Designing an antibody against a Nakamurella DUF3263 domain-containing protein

Target sequence: MSTTQHRSIRDRMAARRAQQQHRQSLEQELASFATPAERLELELILSRYPDEKTAEVRDILSRQQVQAA

Starting antibody Fv, with heavy chain (HC) and light chain (LC) each numbered sequentially: VH: QVQLVQSGAEVKKPGSSVKVSCKASGGTFSKEAISWVRQAPGQGLEWMGGIIILRSYTNYAQKFQGRVTITADESTSTAYMELSSLRSEDTAVYYCARVLLELDFERRRITRAIDIWGQGTTVTVSS VL: QSALTQPASVSASPGQSITISCTGTSSDIGYRNYVSWYQQHPGKAPKLLIFDVSDRASGVSHRFSGSKSGNTASLTISGLQAEDEADYYCASLARDARWVFGTGTKVTVL

Modelled complex:
Amino acid sequence: MSTTQHRSIRDRMAARRAQQQHRQSLEQELASFATPAERLELELILSRYPDEKTAEVRDILSRQQVQAA
Amino acid sequence: QVQLVQSGAEVKKPGSSVKVSCKASGGTFSKEAISWVRQAPGQGLEWMGGIIILRSYTNYAQKFQGRVTITADESTSTAYMELSSLRSEDTAVYYCARVLLELDFERRRITRAIDIWGQGTTVTVSS
Amino acid sequence: QSALTQPASVSASPGQSITISCTGTSSDIGYRNYVSWYQQHPGKAPKLLIFDVSDRASGVSHRFSGSKSGNTASLTISGLQAEDEADYYCASLARDARWVFGTGTKVTVL
């Protein structure tokens, strides 16, 4: 495997770790919206965008509600 | 581009009430959150409370609980703050301000900030 | 909820850098990363400079920067200019969509 291919593999692995860290940070932030006012802030935010642009957020909230049940 | 325009200055006697209006333009009012912040002469900024217009949900600072009422009229895109049982120490400039609530898609996080301010309404309480 | 603690005043000569501290608790500054900074000239409404700890509002000079460590947030103004003479306030979101402001800092350009 060439030195260029090794750099490309390392770059892709670093990108995956960064994406996982961003997702985990977003999950923690969304979980902190626990009070009625904070949940309404989320509803207001989501109401401003098409559903496809907010799919990740909606997926996280859905999974958190199932886990809390 | 949300803009907030407030009602004019008021002079009030102790024990009375004042109701300040805040007319919004340039956005979708029902999807906004409005805060009220006051500033006594020579003093700092003090958060009084706010409203999430979507469900008319209000939240008040404990200091003002029982004296402040925040409302909104969607038909006129206007928020209101009413302060009752006025005292001389209620003399201040009263601001309405929009709370920015957005999803930052690039960083995948929530943004929350008081960002757009009305021009302020001076309320003077004197005998 | 107690106001966030700021120094009452800070002064420096043009071209110098200053830093304004804003100290709160784990219930506000230390709770989440929703810290804002405002500039207020006499007789004017506050103007947003920094939000989300370190993000500059649109049109705000790169001379303004924000940071946070633990329960203390900081605003740094580099290359101080005469028009930077104003009052500066921090604000932090606390739980339940409540906001708390700092005590304010008067910046004087010598």
């Amino acid at each position: 495997m060439s030195t260029t291919q090794h750099r490309s593999i390392r770059d892709r692995m670093a990108a995956r770790r960064a994406q996982q860290q961003h997702r985990q940070s977003l999950e923690q932030e969304l979980a902190s919206f626990a009070t009625p006012a904070e949940r309404l802030e989320l509803e207001l935010i989501l109401s401003r965008y098409p559903d496809e642009k907010t799919a990740e957020v909606r997926d996280i909230l859905s999974r958190q509600q199932v886990q809390a049940a | 581009q949300v803009q907030l325009v407030q009602s004019g200055a008021e002079v009030k006697k102790p024990g009375s009430s004042v109701k300040v209006s805040c007319k919004a333009s340039g956005g979708t009012f029902s999807k906004e959150a409005i805060s009220w912040v006051r500033q006594a002469p020579g003093q700092g900024l003090e958060w009084m409370g706010g409203i999430i217009i979507l469900r008319s949900y209000t939240n008040y600072a404990q200091k003002f609980q029982g004296r402040v009422t925040i409302t909104a009229d969607e038909s006129t895109s206007t928020a209101y703050m009413e302060l009752s049982s006025l005292r001389s120490e209620d003399t201040a400039v009263y601001y309405c301000a929009r709370v920015l609530l957005e999803l930052d898609f690039e960083r995948r996080r929530i943004t929350r900030a008081i960002d757009i301010w009305g021009q302020g309404t001076t309320v003077t309480v004197s005998s | 909820q107690s106001a966030l603690t700021q120094p009452a005043s800070v002064s420096a000569s043009p071209g110098q850098s200053i830093t304004i501290s804003c100290t709160g608790t784990s219930s506000d500054i230390g709770y989440r990363n929703y810290v804002s900074w405002y500039q207020q000239h006499p007789g004017k409404a506050p103007k947003l400079l920094i939000f989300d700890v370190s993000d500059r509002a649109s049109g705000v000079s790169h001379r303004f920067s924000g940071s946070k460590s633990g329960n203390t947030a900081s605003l740094t103004i580099s290359g101080l200019q005469a028009e930077d003479e104003a009052d500066y306030y921090c604000a932090s979101l606390a739980r339940d969509a409540r906001w708390v402001f700092g005590t304010g800092t008067k910046v004087t350009v010598l």

Every structure and outcome described here comes from a model's prediction, and none from an experiment.

The first design changes HC Glu102 to Asp in CDR-H3. The glutamate only grazes target Ile45, Arg48 and Tyr49. According to the prediction, this mutation makes the binder better at holding the target, and the design becomes the reference. Asp102 forms a salt bridge with target Arg48 and a hydrogen bond to Tyr49. The charge is unchanged, so the gain probably comes from the shorter side chain placing its carboxylate better.

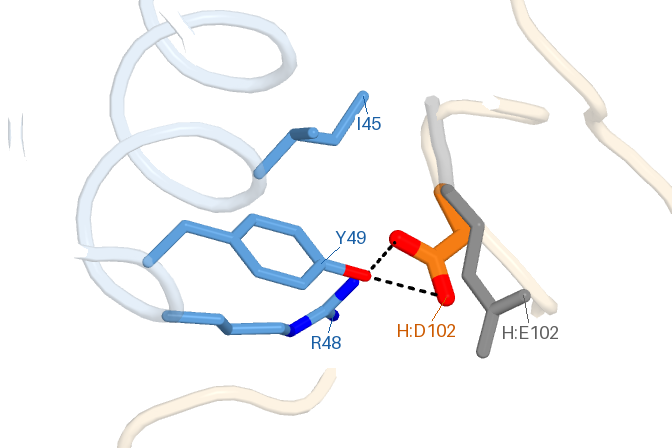
HC Glu102 to Asp, with the old side chain in gray, the new one in orange, and target Ile45, Arg48 and Tyr49 in blue. In every panel, a dashed line is a polar contact in that particular model; the text follows the consensus of the predictions, so the two can differ.

Further along CDR-H3, HC Phe105 to Gln replaces a ring that rests against target Tyr49, Lys53 and Thr54. The mutation is predicted to be affinity-reducing. Glutamine hydrogen-bonds to the backbone of target Lys53 but gives up the packing, which suggests that a polar contact is a poor substitute for the ring.

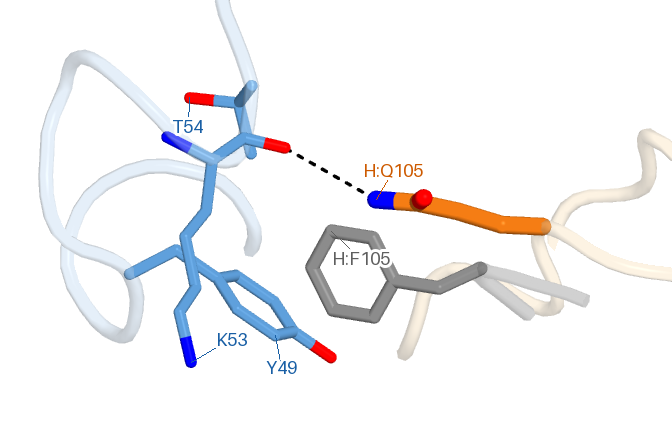
HC Phe105 to Gln, with target Tyr49, Lys53 and Thr54.

Next, HC Phe105 to Tyr is combined with HC Arg112 to Val. The phenylalanine packs as just described, while the arginine lies against target Phe33 and forms a salt bridge with Glu41. The resulting complex is likely far looser than with the reference. The model cannot place this binder reliably, so no new contacts can be read. Valine lacks arginine's reach and charge, a plausible cause, but either mutation could contribute.

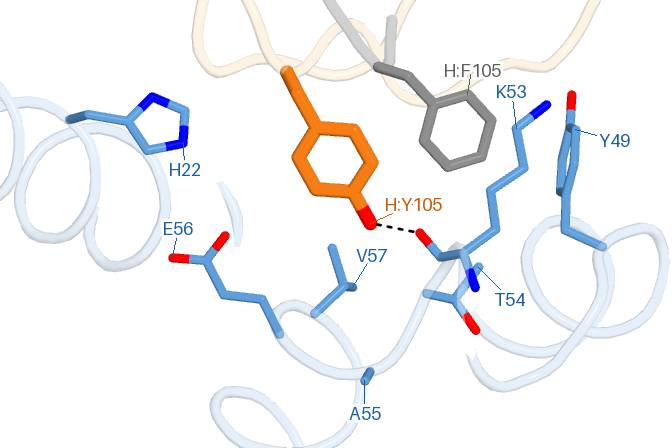
HC Phe105 to Tyr, with nearby target residues including Tyr49, Lys53, Thr54 and Glu56.

Another design pairs HC Phe105 to Tyr with HC Arg109 to Lys. Unlike the well-packed phenylalanine, Arg109 only brushes target Leu26 and Glu29. This variant is expected to bind less tightly than the reference. Lys109 stays marginal, and Tyr105 trades the original packing for a hydrogen bond to target Glu56. That trade may be the cost, although neither mutation is tested alone.

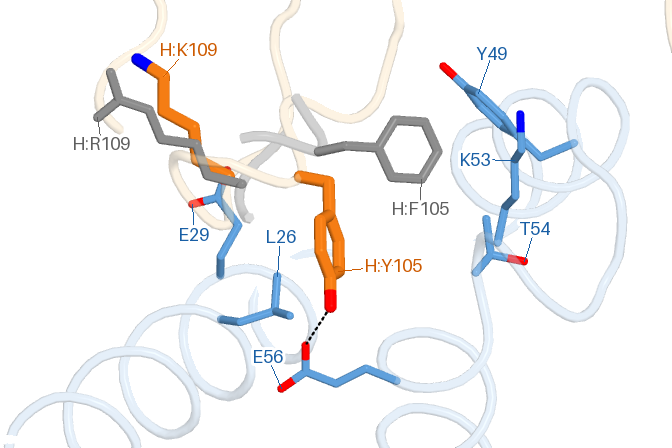
HC Phe105 to Tyr and HC Arg109 to Lys, with target Leu26, Glu29, Tyr49, Lys53, Thr54 and Glu56.

HC Leu103 to Val shortens a CDR-H3 side chain that contacts target Val57. The computed verdict is greatly reduced binding. Valine sits against target Ile45 and Tyr49 instead, and the salt bridge from HC Asp102 to target Arg48 disappears. A short, beta-branched residue probably cannot span the distance to Val57 and unsettles the neighboring loop.

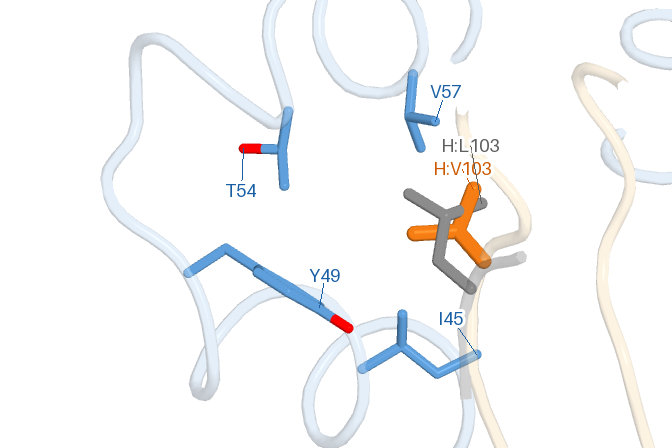
HC Leu103 to Val, with target Ile45, Tyr49, Thr54 and Val57.

In CDR-L1, LC Arg32 to Tyr comes with LC Tyr34 to Leu. The arginine lies against target Glu29 and Ser32, and the tyrosine both packs against Glu29 and hydrogen-bonds to it. Together the mutations are predicted to weaken affinity sharply. Tyr32 finds a hydrogen bond to target Glu38, but Leu34 makes no lasting contact, and HC Asp102 again loses its salt bridge. Removing the hydroxyl that held Glu29 may matter, but the two effects cannot be separated.

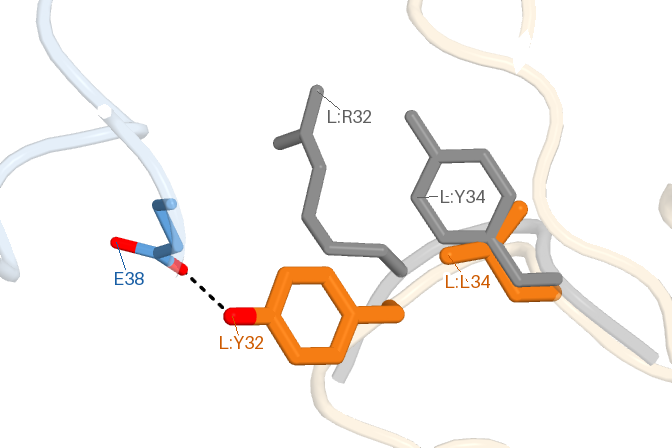
LC Arg32 to Tyr and LC Tyr34 to Leu, with target Glu38 and the old binder superimposed on the new pose.

In CDR-H2, HC Arg55 to Tyr replaces a residue that touches target Leu40 and forms a salt bridge with Glu43. The prediction has the binder holding the target better, and this design becomes the reference. Tyrosine lies across target Leu40, Glu43 and Leu44. Covering this leucine-rich stretch of helix with a ring is apparently worth more than the salt bridge.

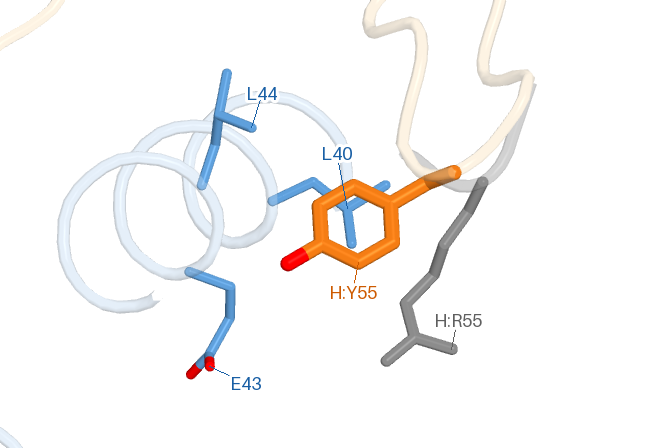
HC Arg55 to Tyr, with target Leu40, Glu43 and Leu44.

HC Asp102 to Asn alters the residue that pairs with target Arg48 and both packs against and hydrogen-bonds to Tyr49. The model classes the mutation as affinity-reducing. Asparagine keeps the hydrogen bond but loses the salt bridge. Since the two side chains are nearly the same size, this position seems to need the negative charge as well as the short length.

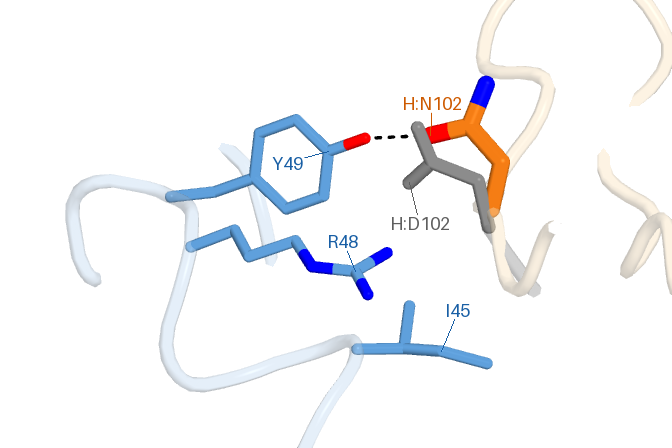
HC Asp102 to Asn, with target Ile45, Arg48 and Tyr49.

HC Leu103 to Phe is now combined with LC Arg32 to Gly. In the reference, the leucine touches target Ile45 and Val57, and the arginine packs against and hydrogen-bonds to target Ser32. The new complex is likely tighter, and both mutations pass into the reference. Phe103 keeps Val57 and reaches target Leu26, while Gly32 has no stable contact. A larger hydrophobic residue filling this space would fit the earlier valine result, but the glycine may share the credit.

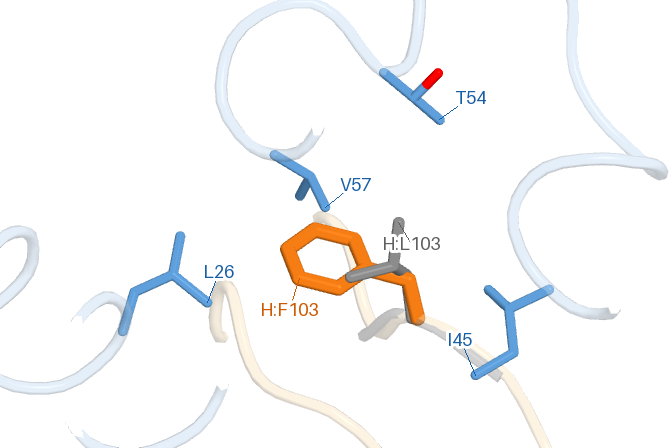
HC Leu103 to Phe, with target Leu26, Ile45, Thr54 and Val57.

HC Ile52 to Gly removes a CDR-H2 side chain that sits against target Leu40, Glu41 and Leu44. The variant is modelled as binding less tightly than the reference. Glycine hardly reaches Leu44, and HC Tyr55 also loses contact with that target residue. The isoleucine probably both covers the helix and supports its neighbor.

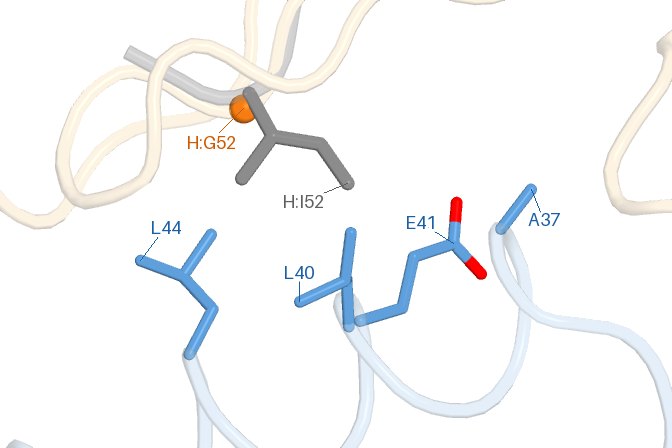
HC Ile52 to Gly, with target Ala37, Leu40, Glu41 and Leu44.

In CDR-L3, LC Ala97 to His enlarges a residue that only skims target Ala37, Glu38 and Glu41. The predicted verdict is reduced binding. Histidine packs against those residues and hydrogen-bonds to Glu41, yet HC Ile52 loses target Leu40, and LC Tyr34 loses its packing against target Glu29. The bulky ring may gain its contacts by displacing others.

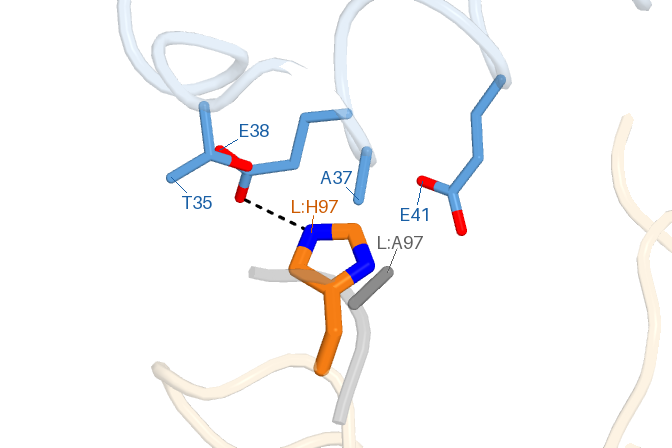
LC Ala97 to His, with target Thr35, Ala37, Glu38 and Glu41.

The next design joins HC Asp102 to Ala with HC Phe105 to Tyr. The aspartate engages target Arg48 and Tyr49, and the phenylalanine rests on Tyr49, Lys53 and Thr54. The pair is expected to weaken affinity. Alanine barely meets target Ile45 and Tyr49, and the tyrosine retains only Lys53. The lost charge and the thinner packing both echo earlier designs, and either could be responsible.

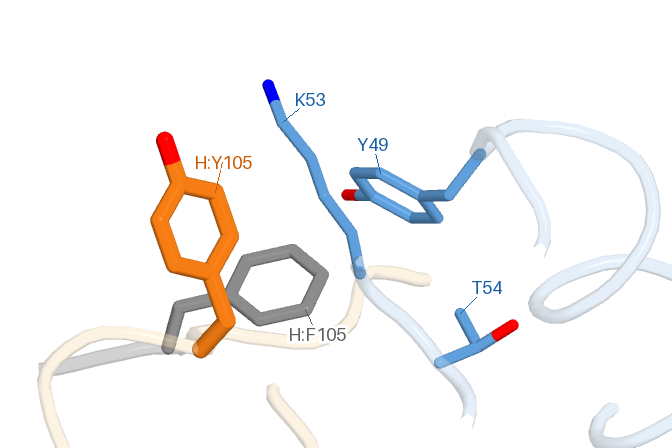
HC Phe105 to Tyr, with target Tyr49, Lys53 and Thr54.

HC Ala113 to Val is tried with LC Asp96 to Gly. The alanine has no regular contact with the target. The aspartate, in CDR-L3, packs against and hydrogen-bonds to target Thr35, and its backbone bonds to Glu38. According to the prediction, the binder is about as good as before at holding the target, so the reference stands. Val113 makes no steady contact either, and Gly96 loses Thr35 but keeps the backbone bond.

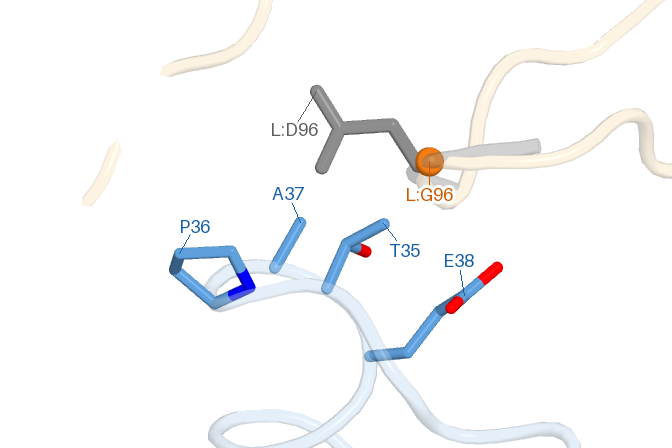
LC Asp96 to Gly, with target Thr35, Pro36, Ala37 and Glu38.

LC Asp96 to Gly is then tested alone, on the same residue that meets target Thr35 and Glu38. It is computed to be roughly affinity-neutral and is not kept. The backbone bond to Glu38 again survives, suggesting that the side chain contributes little. By comparison, HC Ala113 to Val seems to make little difference too.

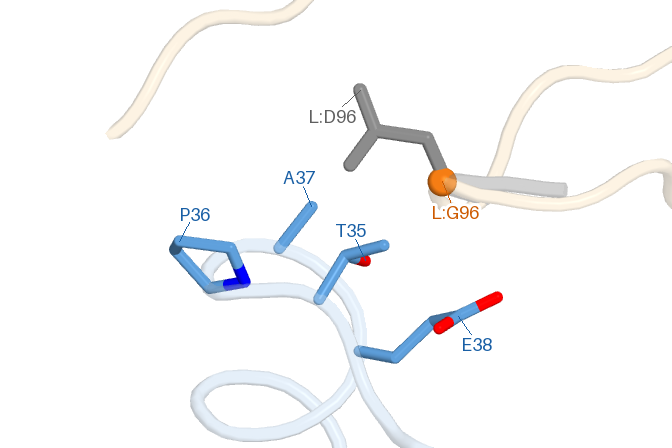
LC Asp96 to Gly alone, with target Thr35, Pro36, Ala37 and Glu38.

HC Leu101 to Ile is paired with LC Ala97 to Thr. The leucine, in CDR-H3, packs against target Glu41 and Ile45 and bonds to Arg48 through its backbone, while the alanine skims target Ala37, Glu38 and Glu41. The complex is likely little different from the reference, which stays. Isoleucine preserves the leucine's contacts, and threonine packs where alanine skimmed, but HC Ile52 loses target Leu40. Both mutations may be tolerated, or their effects may cancel.

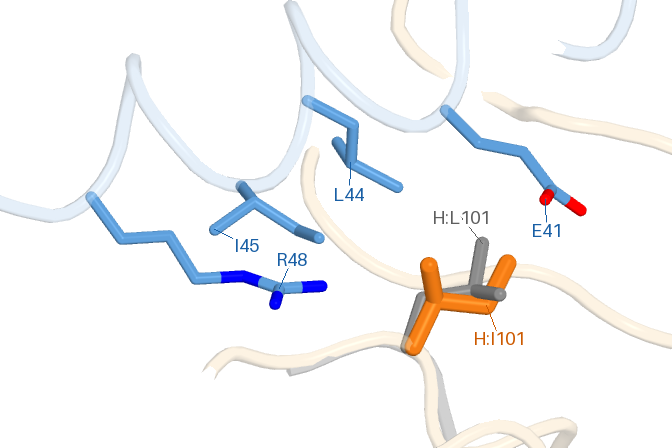
HC Leu101 to Ile, with target Glu41, Leu44, Ile45 and Arg48.

The best design overall carries HC Arg55 to Tyr, HC Glu102 to Asp, HC Leu103 to Phe and LC Arg32 to Gly. It is predicted to bind far better than the starting antibody, with a confidently modelled interface.

Final sequence: VH: QVQLVQSGAEVKKPGSSVKVSCKASGGTFSKEAISWVRQAPGQGLEWMGGIIILYSYTNYAQKFQGRVTITADESTSTAYMELSSLRSEDTAVYYCARVLLDFDFERRRITRAIDIWGQGTTVTVSS VL: QSALTQPASVSASPGQSITISCTGTSSDIGYGNYVSWYQQHPGKAPKLLIFDVSDRASGVSHRFSGSKSGNTASLTISGLQAEDEADYYCASLARDARWVFGTGTKVTVL

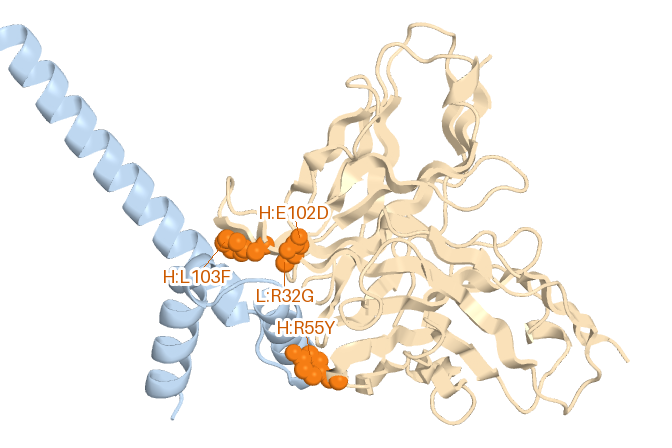
The final complex, with the target in pale blue, the binder in pale orange, and side chains that differ from the start as orange spheres.

The predictions favor a binder that covers the target's helices with large hydrophobic side chains. HC Ile52 and Tyr55 suit target Leu40 and Leu44, and HC Phe105 suits target Tyr49, Lys53 and Thr54. HC position 103 appears to need enough length to reach target Val57, as leucine and phenylalanine do. HC Leu101 and the never-mutated HC Ile110 add packing around target Ile45.

Among polar contacts, the clearest preference is a short acidic residue at HC 102, facing target Arg48. HC Arg112 against target Glu41 and LC Tyr34 against target Glu29 look worth keeping, though each is changed only alongside another mutation. The side chains of LC Arg32 and Asp96 appear dispensable. The predictions argue against shrinking HC 52 or 103, neutralizing HC 102, putting a polar group on HC 105, or placing a residue as bulky as histidine at LC 97.